# Fitting a minibinder to the aromatic and polar surface of an SRPBCC protein

The chemical problem at this site was that exposed aromatic rings lay right beside arginines, histidines and backbone groups. A binder had to cover the greasy parts without leaving the polar ones short of partners. The target was an SRPBCC domain-containing protein from Phenylobacterium sp., and the binder was a three-helix design of 64 residues.

Target sequence: MAESGIHCEPLRRNGAYLKGVMTLHTPHAPDAVWAALTEPEHLVNWLAPGEIELRPGGAVRLDFQHSGVVIDSQVLRLNPPTTLSYSWSRPGEPLRPIDWTLVADGEEGSPLTLCVQVPGSEDAARACAGWAAHLEMLAACLEGVPVKFPFETFQARRAAYAAGHALSG

Starting binder: MKTLDELLKEYNNKLSDLPTRDPEIYYQMDAIYEKYKDDNSDENIEEFEKELEKLLKKYKKLKR

Backbone model:
């Protein structure tokens, strides 16, 4: 509770992409955070069933089941336990980089930064609000008490992203 | 007559009873809400509820 803060920066343009940066402030050790980002038994509790092969070019396969949404991509960058990048896409879709950076020697726990980039034609406010909702679920997973998708905070964040970037919608 | 916000809370509770981690359902519910949120007429509220019920039934079928 006391350390489960999520800070979201306003969306900004990065060339043809819109970029959202958010940080989860957590008291949990870097190894525990890294395991939650990478291991199937944790991924299922805050993100999706599936797996990430932790090697350069390793397969990233996540299946949300009910909607039919599938992520089928590859690890783009990897430096355990601090850096993991992959695309939020299927074959034939545009690249949508997901960049995780974990600070191992932070002053109060292990700050986890997520950078989300989507093509400028896509709904970045919804995408980033969705990722912030998943970060809330990750924080709960790290506390050992997984929660369902936090719809109300998702709506509030989507509206805040849209208001800060109203000219992009 | 229930308000748009009361209906939204009701349907969010119904989705929370389903064993789903799929965010797409919530994205669609939010999109429906955004389409209807600025009109409090009885006709608009009735159509909003109809759309939410369609969404819920869609996902009930998928879990079977």

All structures and outcomes here were computed, and none was checked by experiment. Each mutant was built on the best design so far and compared with it.

## Helix 2 and the target's arginines

The first mutant was D30→L, and predicted binding was greatly diminished. The binder's D30, in helix 2, had formed salt bridges with target R126 and R158, hydrogen-bonded to Q155 and rested against F151 and F154. With leucine, no reliable complex emerged. It might have suited the rings, but probably left the polar groups around them unsatisfied.

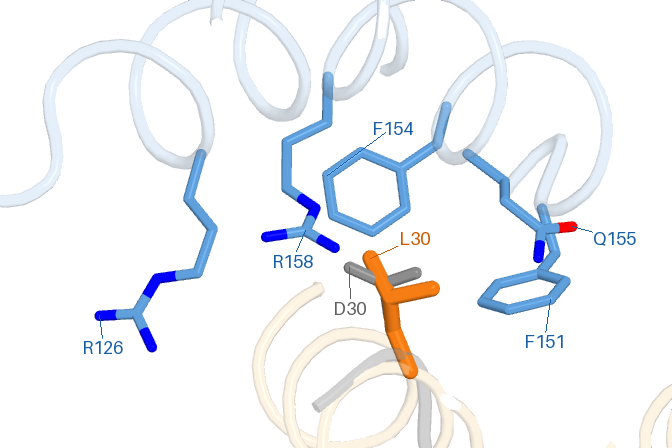
D30→L near target R126, F151, F154, Q155 and R158, with the old side chain gray, the new one orange and target residues blue. Here and below, any dashes link polar atoms that lie close in one sampled model; the description keeps to bonds found in a majority of the models.

When D30→L was combined with L62→I, predicted recognition deteriorated sharply. The binder's L62, in helix 3, had only grazed target H66. Again the binder could not be placed with confidence, so isoleucine offered no rescue for a substitution that was damaging by itself.

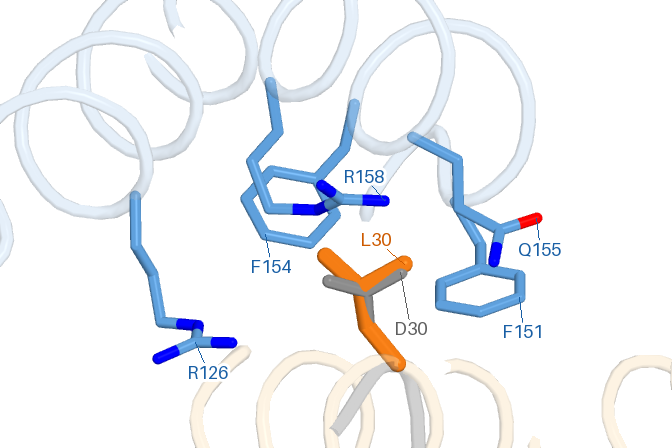
D30→L, with the variant laid onto the earlier pose, near target R126, F151, F154, Q155 and R158.

For the A31→Y mutant, the modelled interface bound about the same. Alanine and tyrosine alike only brushed target R126 from helix 2, so the ring seemed to find little to do. Elsewhere, binder R21 moved its hydrogen bond from the backbone of target V44 to that of V147.

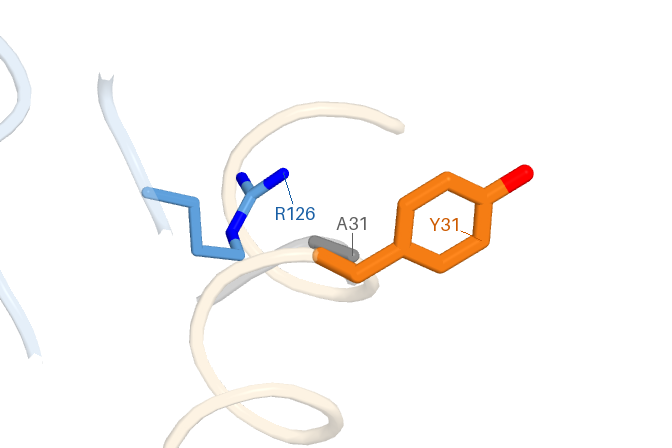
A31→Y beside target R126.

## Helix 1 and the neighboring stretch of helix 2

The predicted effect of L8→F on affinity was detrimental. In helix 1, leucine had lain against target F151, and phenylalanine kept that contact while also reaching Q155. The contacts did not explain the decline, though the rigid ring may have fitted less comfortably.

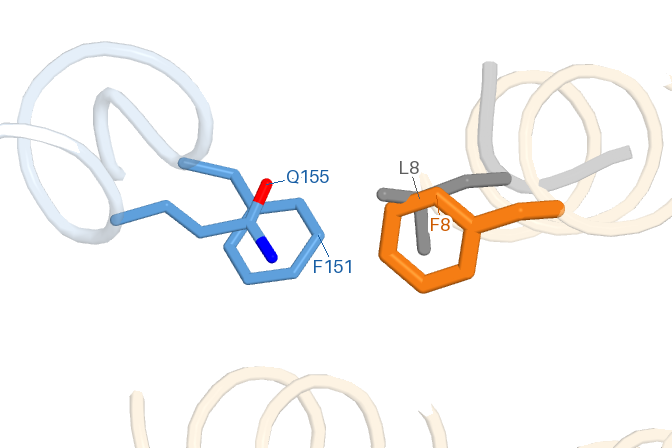
L8→F beside target F151 and Q155.

For E34→D, computed binding was steady. The shorter helix 2 side chain stopped packing against target R158 but kept the salt bridge, suggesting that glutamate's extra length mattered little.

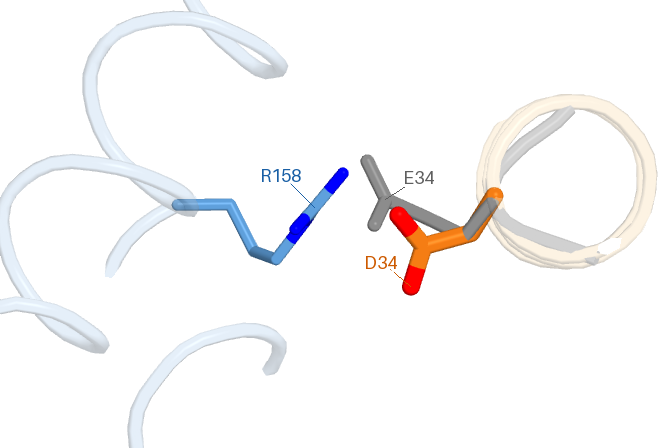
E34→D beside target R158.

Next came K9→N, which left predicted binding essentially unaffected. This helix 1 lysine had scarcely reached target E152, and asparagine made no lasting contact. The opposite charges had apparently been contributing little.

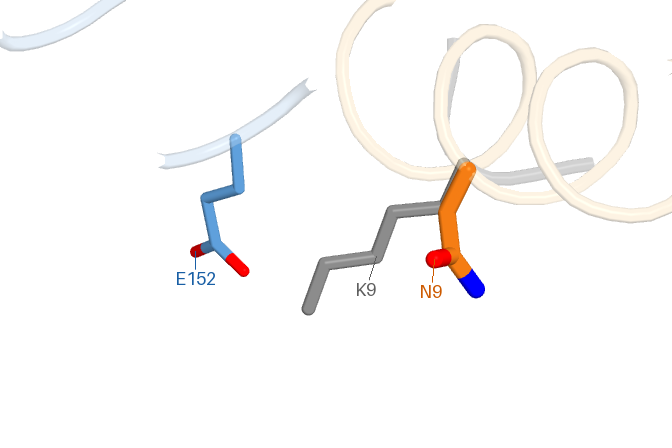
K9→N near target E152.

## The binder's loop and the helices on either side

With D22→H, predicted recognition deteriorated. From the binder's loop, aspartate had nestled against target F64, H66 and S67, hydrogen-bonding to both the side chain and backbone of S67. Histidine retained only the H66 contact, and binder L18 lost its backbone hydrogen bond to target K148. A compact carboxylate seemed to suit this target loop better than a ring.

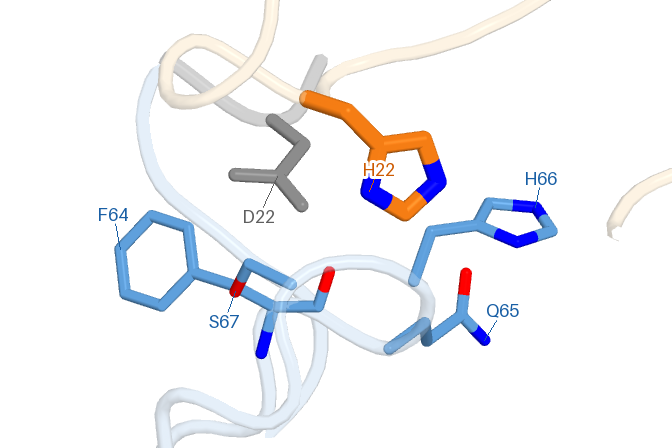
D22→H beside target F64, Q65, H66 and S67.

The M29→N mutant was predicted to bind far worse. Methionine in helix 2 had lain against target F151, and its replacement gave no dependable pose. A short polar amide was presumably poor cover for that ring, and asparagine may also have weakened the helix.

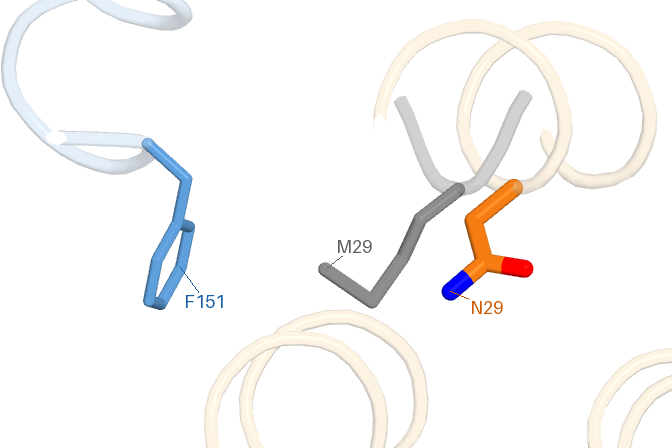
M29→N beside target F151.

For K9→H, no real effect on affinity was expected. Like lysine, histidine made only glancing contact with target E152, while binder K63 picked up a contact with target H66. Together with the asparagine result, this suggested a tolerant position on the rim.

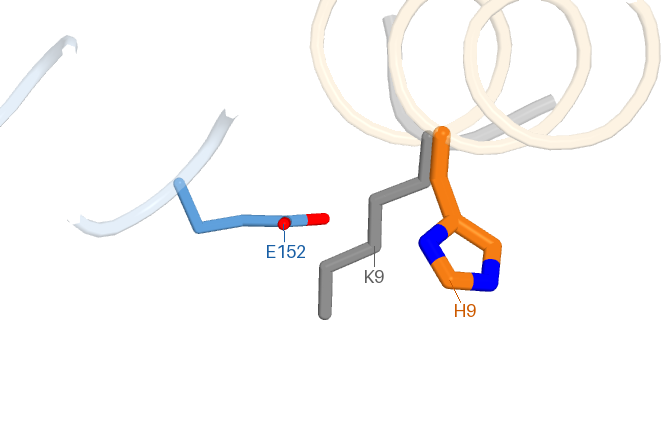
K9→H near target E152.

For R21→K, modelled binding stayed level. The loop arginine had hydrogen-bonded to the backbone of target V44 and leaned on N45. Lysine gave up that bond and touched N45 and M137, while binder E24 reached target V69. The bond looked dispensable, and the starting sequence remained the best design so far.

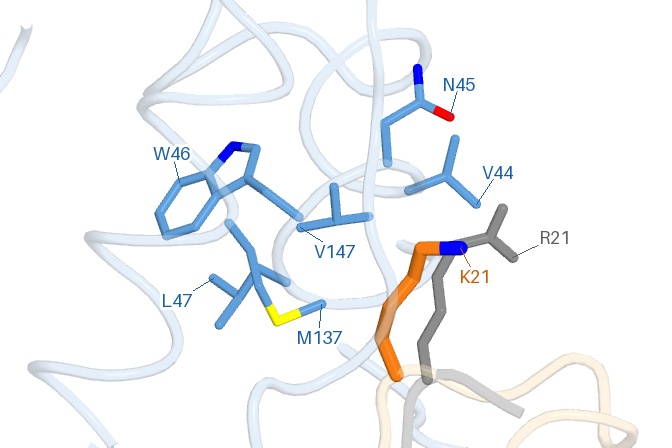
R21→K among target V44, N45, W46, L47, M137 and V147.

## The faces toward target H134 and F151

The next substitution was P23→S, and predicted binding was enhanced. At the start of helix 2, proline had packed against target F64, H134 and F149. Serine let go of F64, kept the other contacts and hydrogen-bonded to H134, which plausibly benefited from a polar partner. Binder E24 also reached target V69, and binder R21 lost its bond to the target V44 backbone. This became the best design so far.

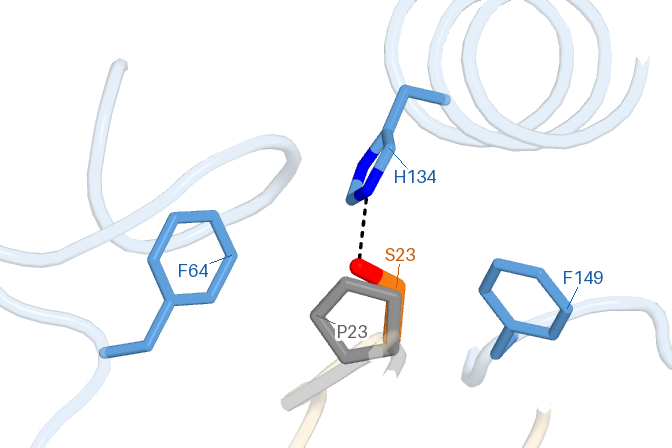
P23→S beside target F64, H134 and F149.

When N12→H was added, predicted recognition deteriorated. Both side chains sat against target F151 from helix 1, and binder Y59 gained a contact with target S67. Nothing in these contacts accounted for the loss.

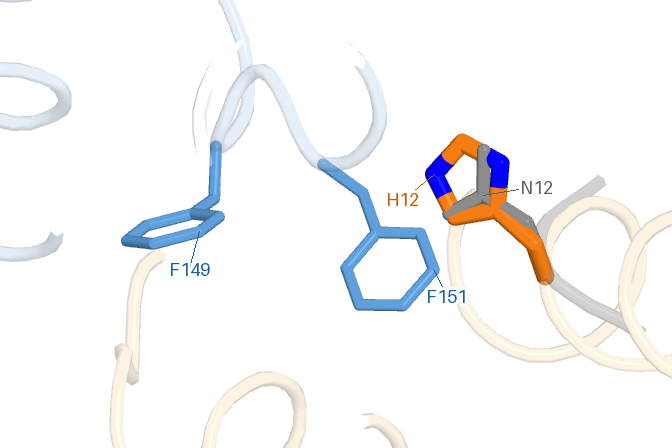
N12→H near target F149 and F151.

The mutant carrying D30→R and L62→A was predicted to bind much worse, and had no trustworthy pose. Arginine brought a long, positive side chain to the spot where aspartate had paired with target R126 and R158, making repulsion a likely cause. However, alanine also removed the leucine that now rested on target H66, so the blame could not be apportioned.

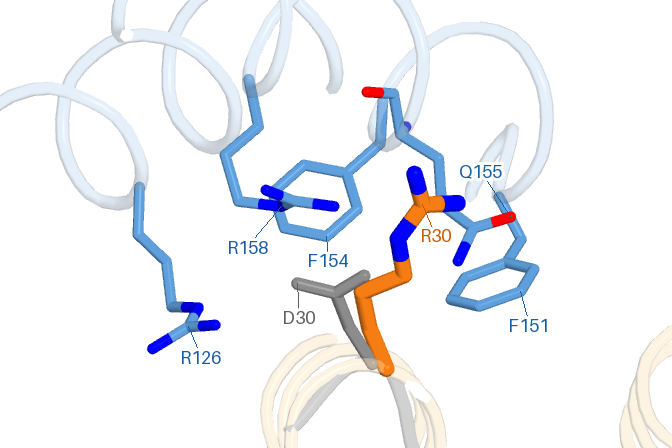
D30→R, with the variant laid onto the earlier pose, near target R126, F151, F154, Q155 and R158.

The expected effect of T20→S with D30→N on affinity was about nil. Binder N30 lacked the salt bridges but still hydrogen-bonded to target Q155 and touched F151 and F154. In the loop, T20 had packed against and hydrogen-bonded to target H66, whereas S20 lay against target K148 and paired backbones with F149.

Binder P19, R21 and Y59 gained contacts, while binder S16 lost its bond to target K148 and binder E34 parted from target R158. Small size and polarity may therefore have mattered more than charge at position 30, although the rearranged loop could have masked a cost.

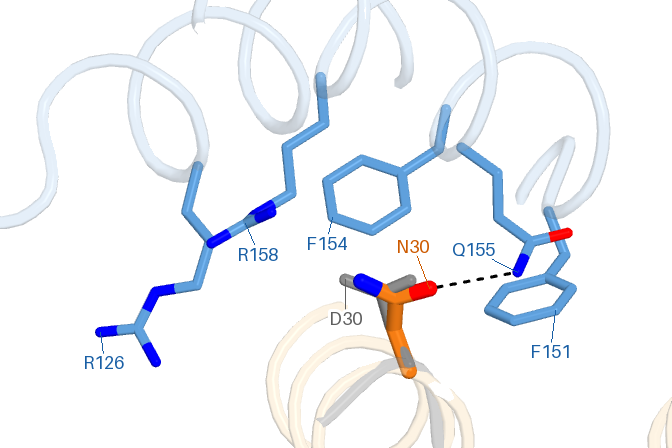
D30→N beside target R126, F151, F154, Q155 and R158.

For N12→L with D22→V, computed binding was far lower. Binder L12 still met target F151, and binder Y59 reached target S67. But binder V22 only skimmed target F64, without aspartate's hydrogen bonds to S67. That loss echoed D22→H and was a plausible cause, though leucine was never tested alone.

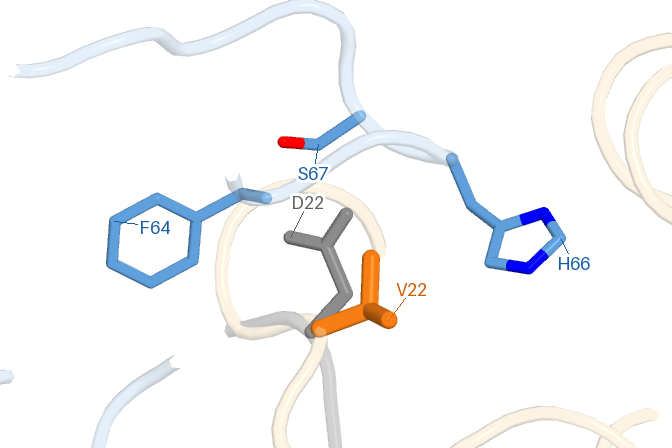
D22→V beside target F64, H66 and S67.

## The target's loops and the far end of helix 2

The next mutant paired T20→I with E34→M, and predicted binding was enhanced. Binder I20 stayed against target H66 without threonine's hydrogen bond, and its backbone bonded to target K148. Binder M34 packed against target R158 with no salt bridge. Nonpolar contact may have served well at these spots, but neither substitution could be credited separately. Both were carried into the new best design so far.

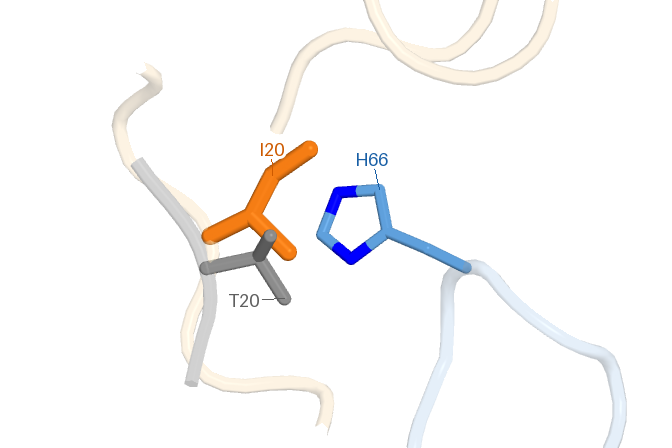
T20→I beside target H66.

Once I20→S was made, predicted recognition deteriorated. Serine left target H66 to lie against K148 and pair backbones with F149, much as it had before. Binder P19 took up contact with target H66, and binder R21 engaged target N45. These gains apparently did not replace what isoleucine's larger, nonpolar side chain had provided, so I20 stayed.

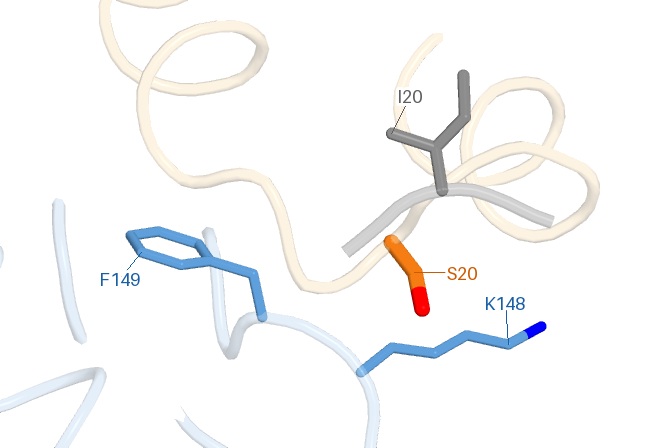
I20→S, with the old binder laid onto the new pose, near target K148 and F149.

For the E24→Y mutant, the modelled interface bound better. Near the start of helix 2, glutamate had touched target S67 and V69. Tyrosine packed against F64 and V69 and hydrogen-bonded to W88. Its ring probably suited the nonpolar patch while its hydroxyl could meet the indole NH, and it was kept.

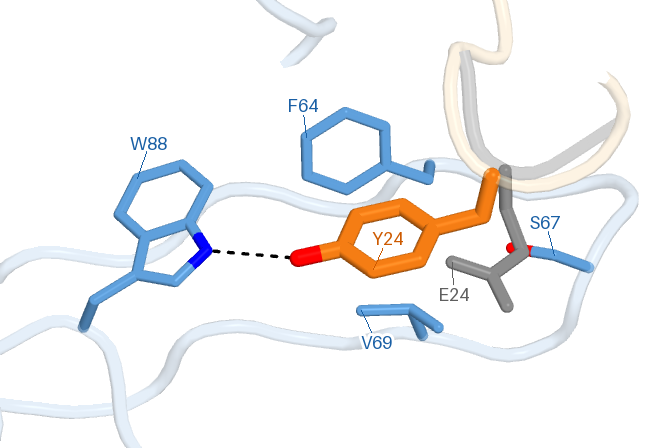
E24→Y among target F64, S67, V69 and W88.

## What this target wants from a binder

That last mutant was the best design overall. It carried T20→I, P23→S, E24→Y and E34→M, had a confidently modelled interface, and was predicted to bind far better than the start.

Final binder: MKTLDELLKEYNNKLSDLPIRDSYIYYQMDAIYMKYKDDNSDENIEEFEKELEKLLKKYKKLKR

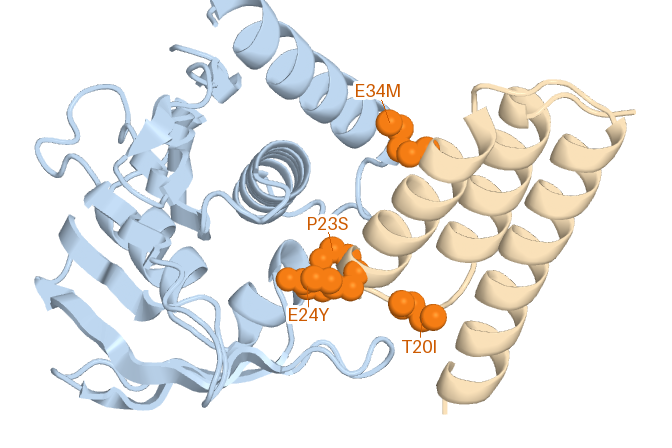
The final complex, with the target pale blue, the binder pale orange and side chains that differ from the start as orange spheres.

The predictions favored an interface carried by helix 2 and the loop before it. On the binder, that meant aspartate at 22 for target S67, serine at 23 for target H134, and tyrosine at 24 for target F64, V69 and W88. Position 30 needed a small polar side chain beside target Q155 and the arginines, with aspartate the best-supported choice. Isoleucine at 20 against target H66 and methionine at 34 against target R158 were favored as a pair.

Around target F151, the predictions favored keeping binder L8, N12 and M29. Binder Y26 and Y27 also covered the target's phenylalanines but were never varied, while positions 9, 21 and 31 tolerated what was tried. The choices to avoid were leucine and probably arginine at 30, histidine and probably valine at 22, asparagine at 29, serine in place of I20, and the rings tried at 8 and 12.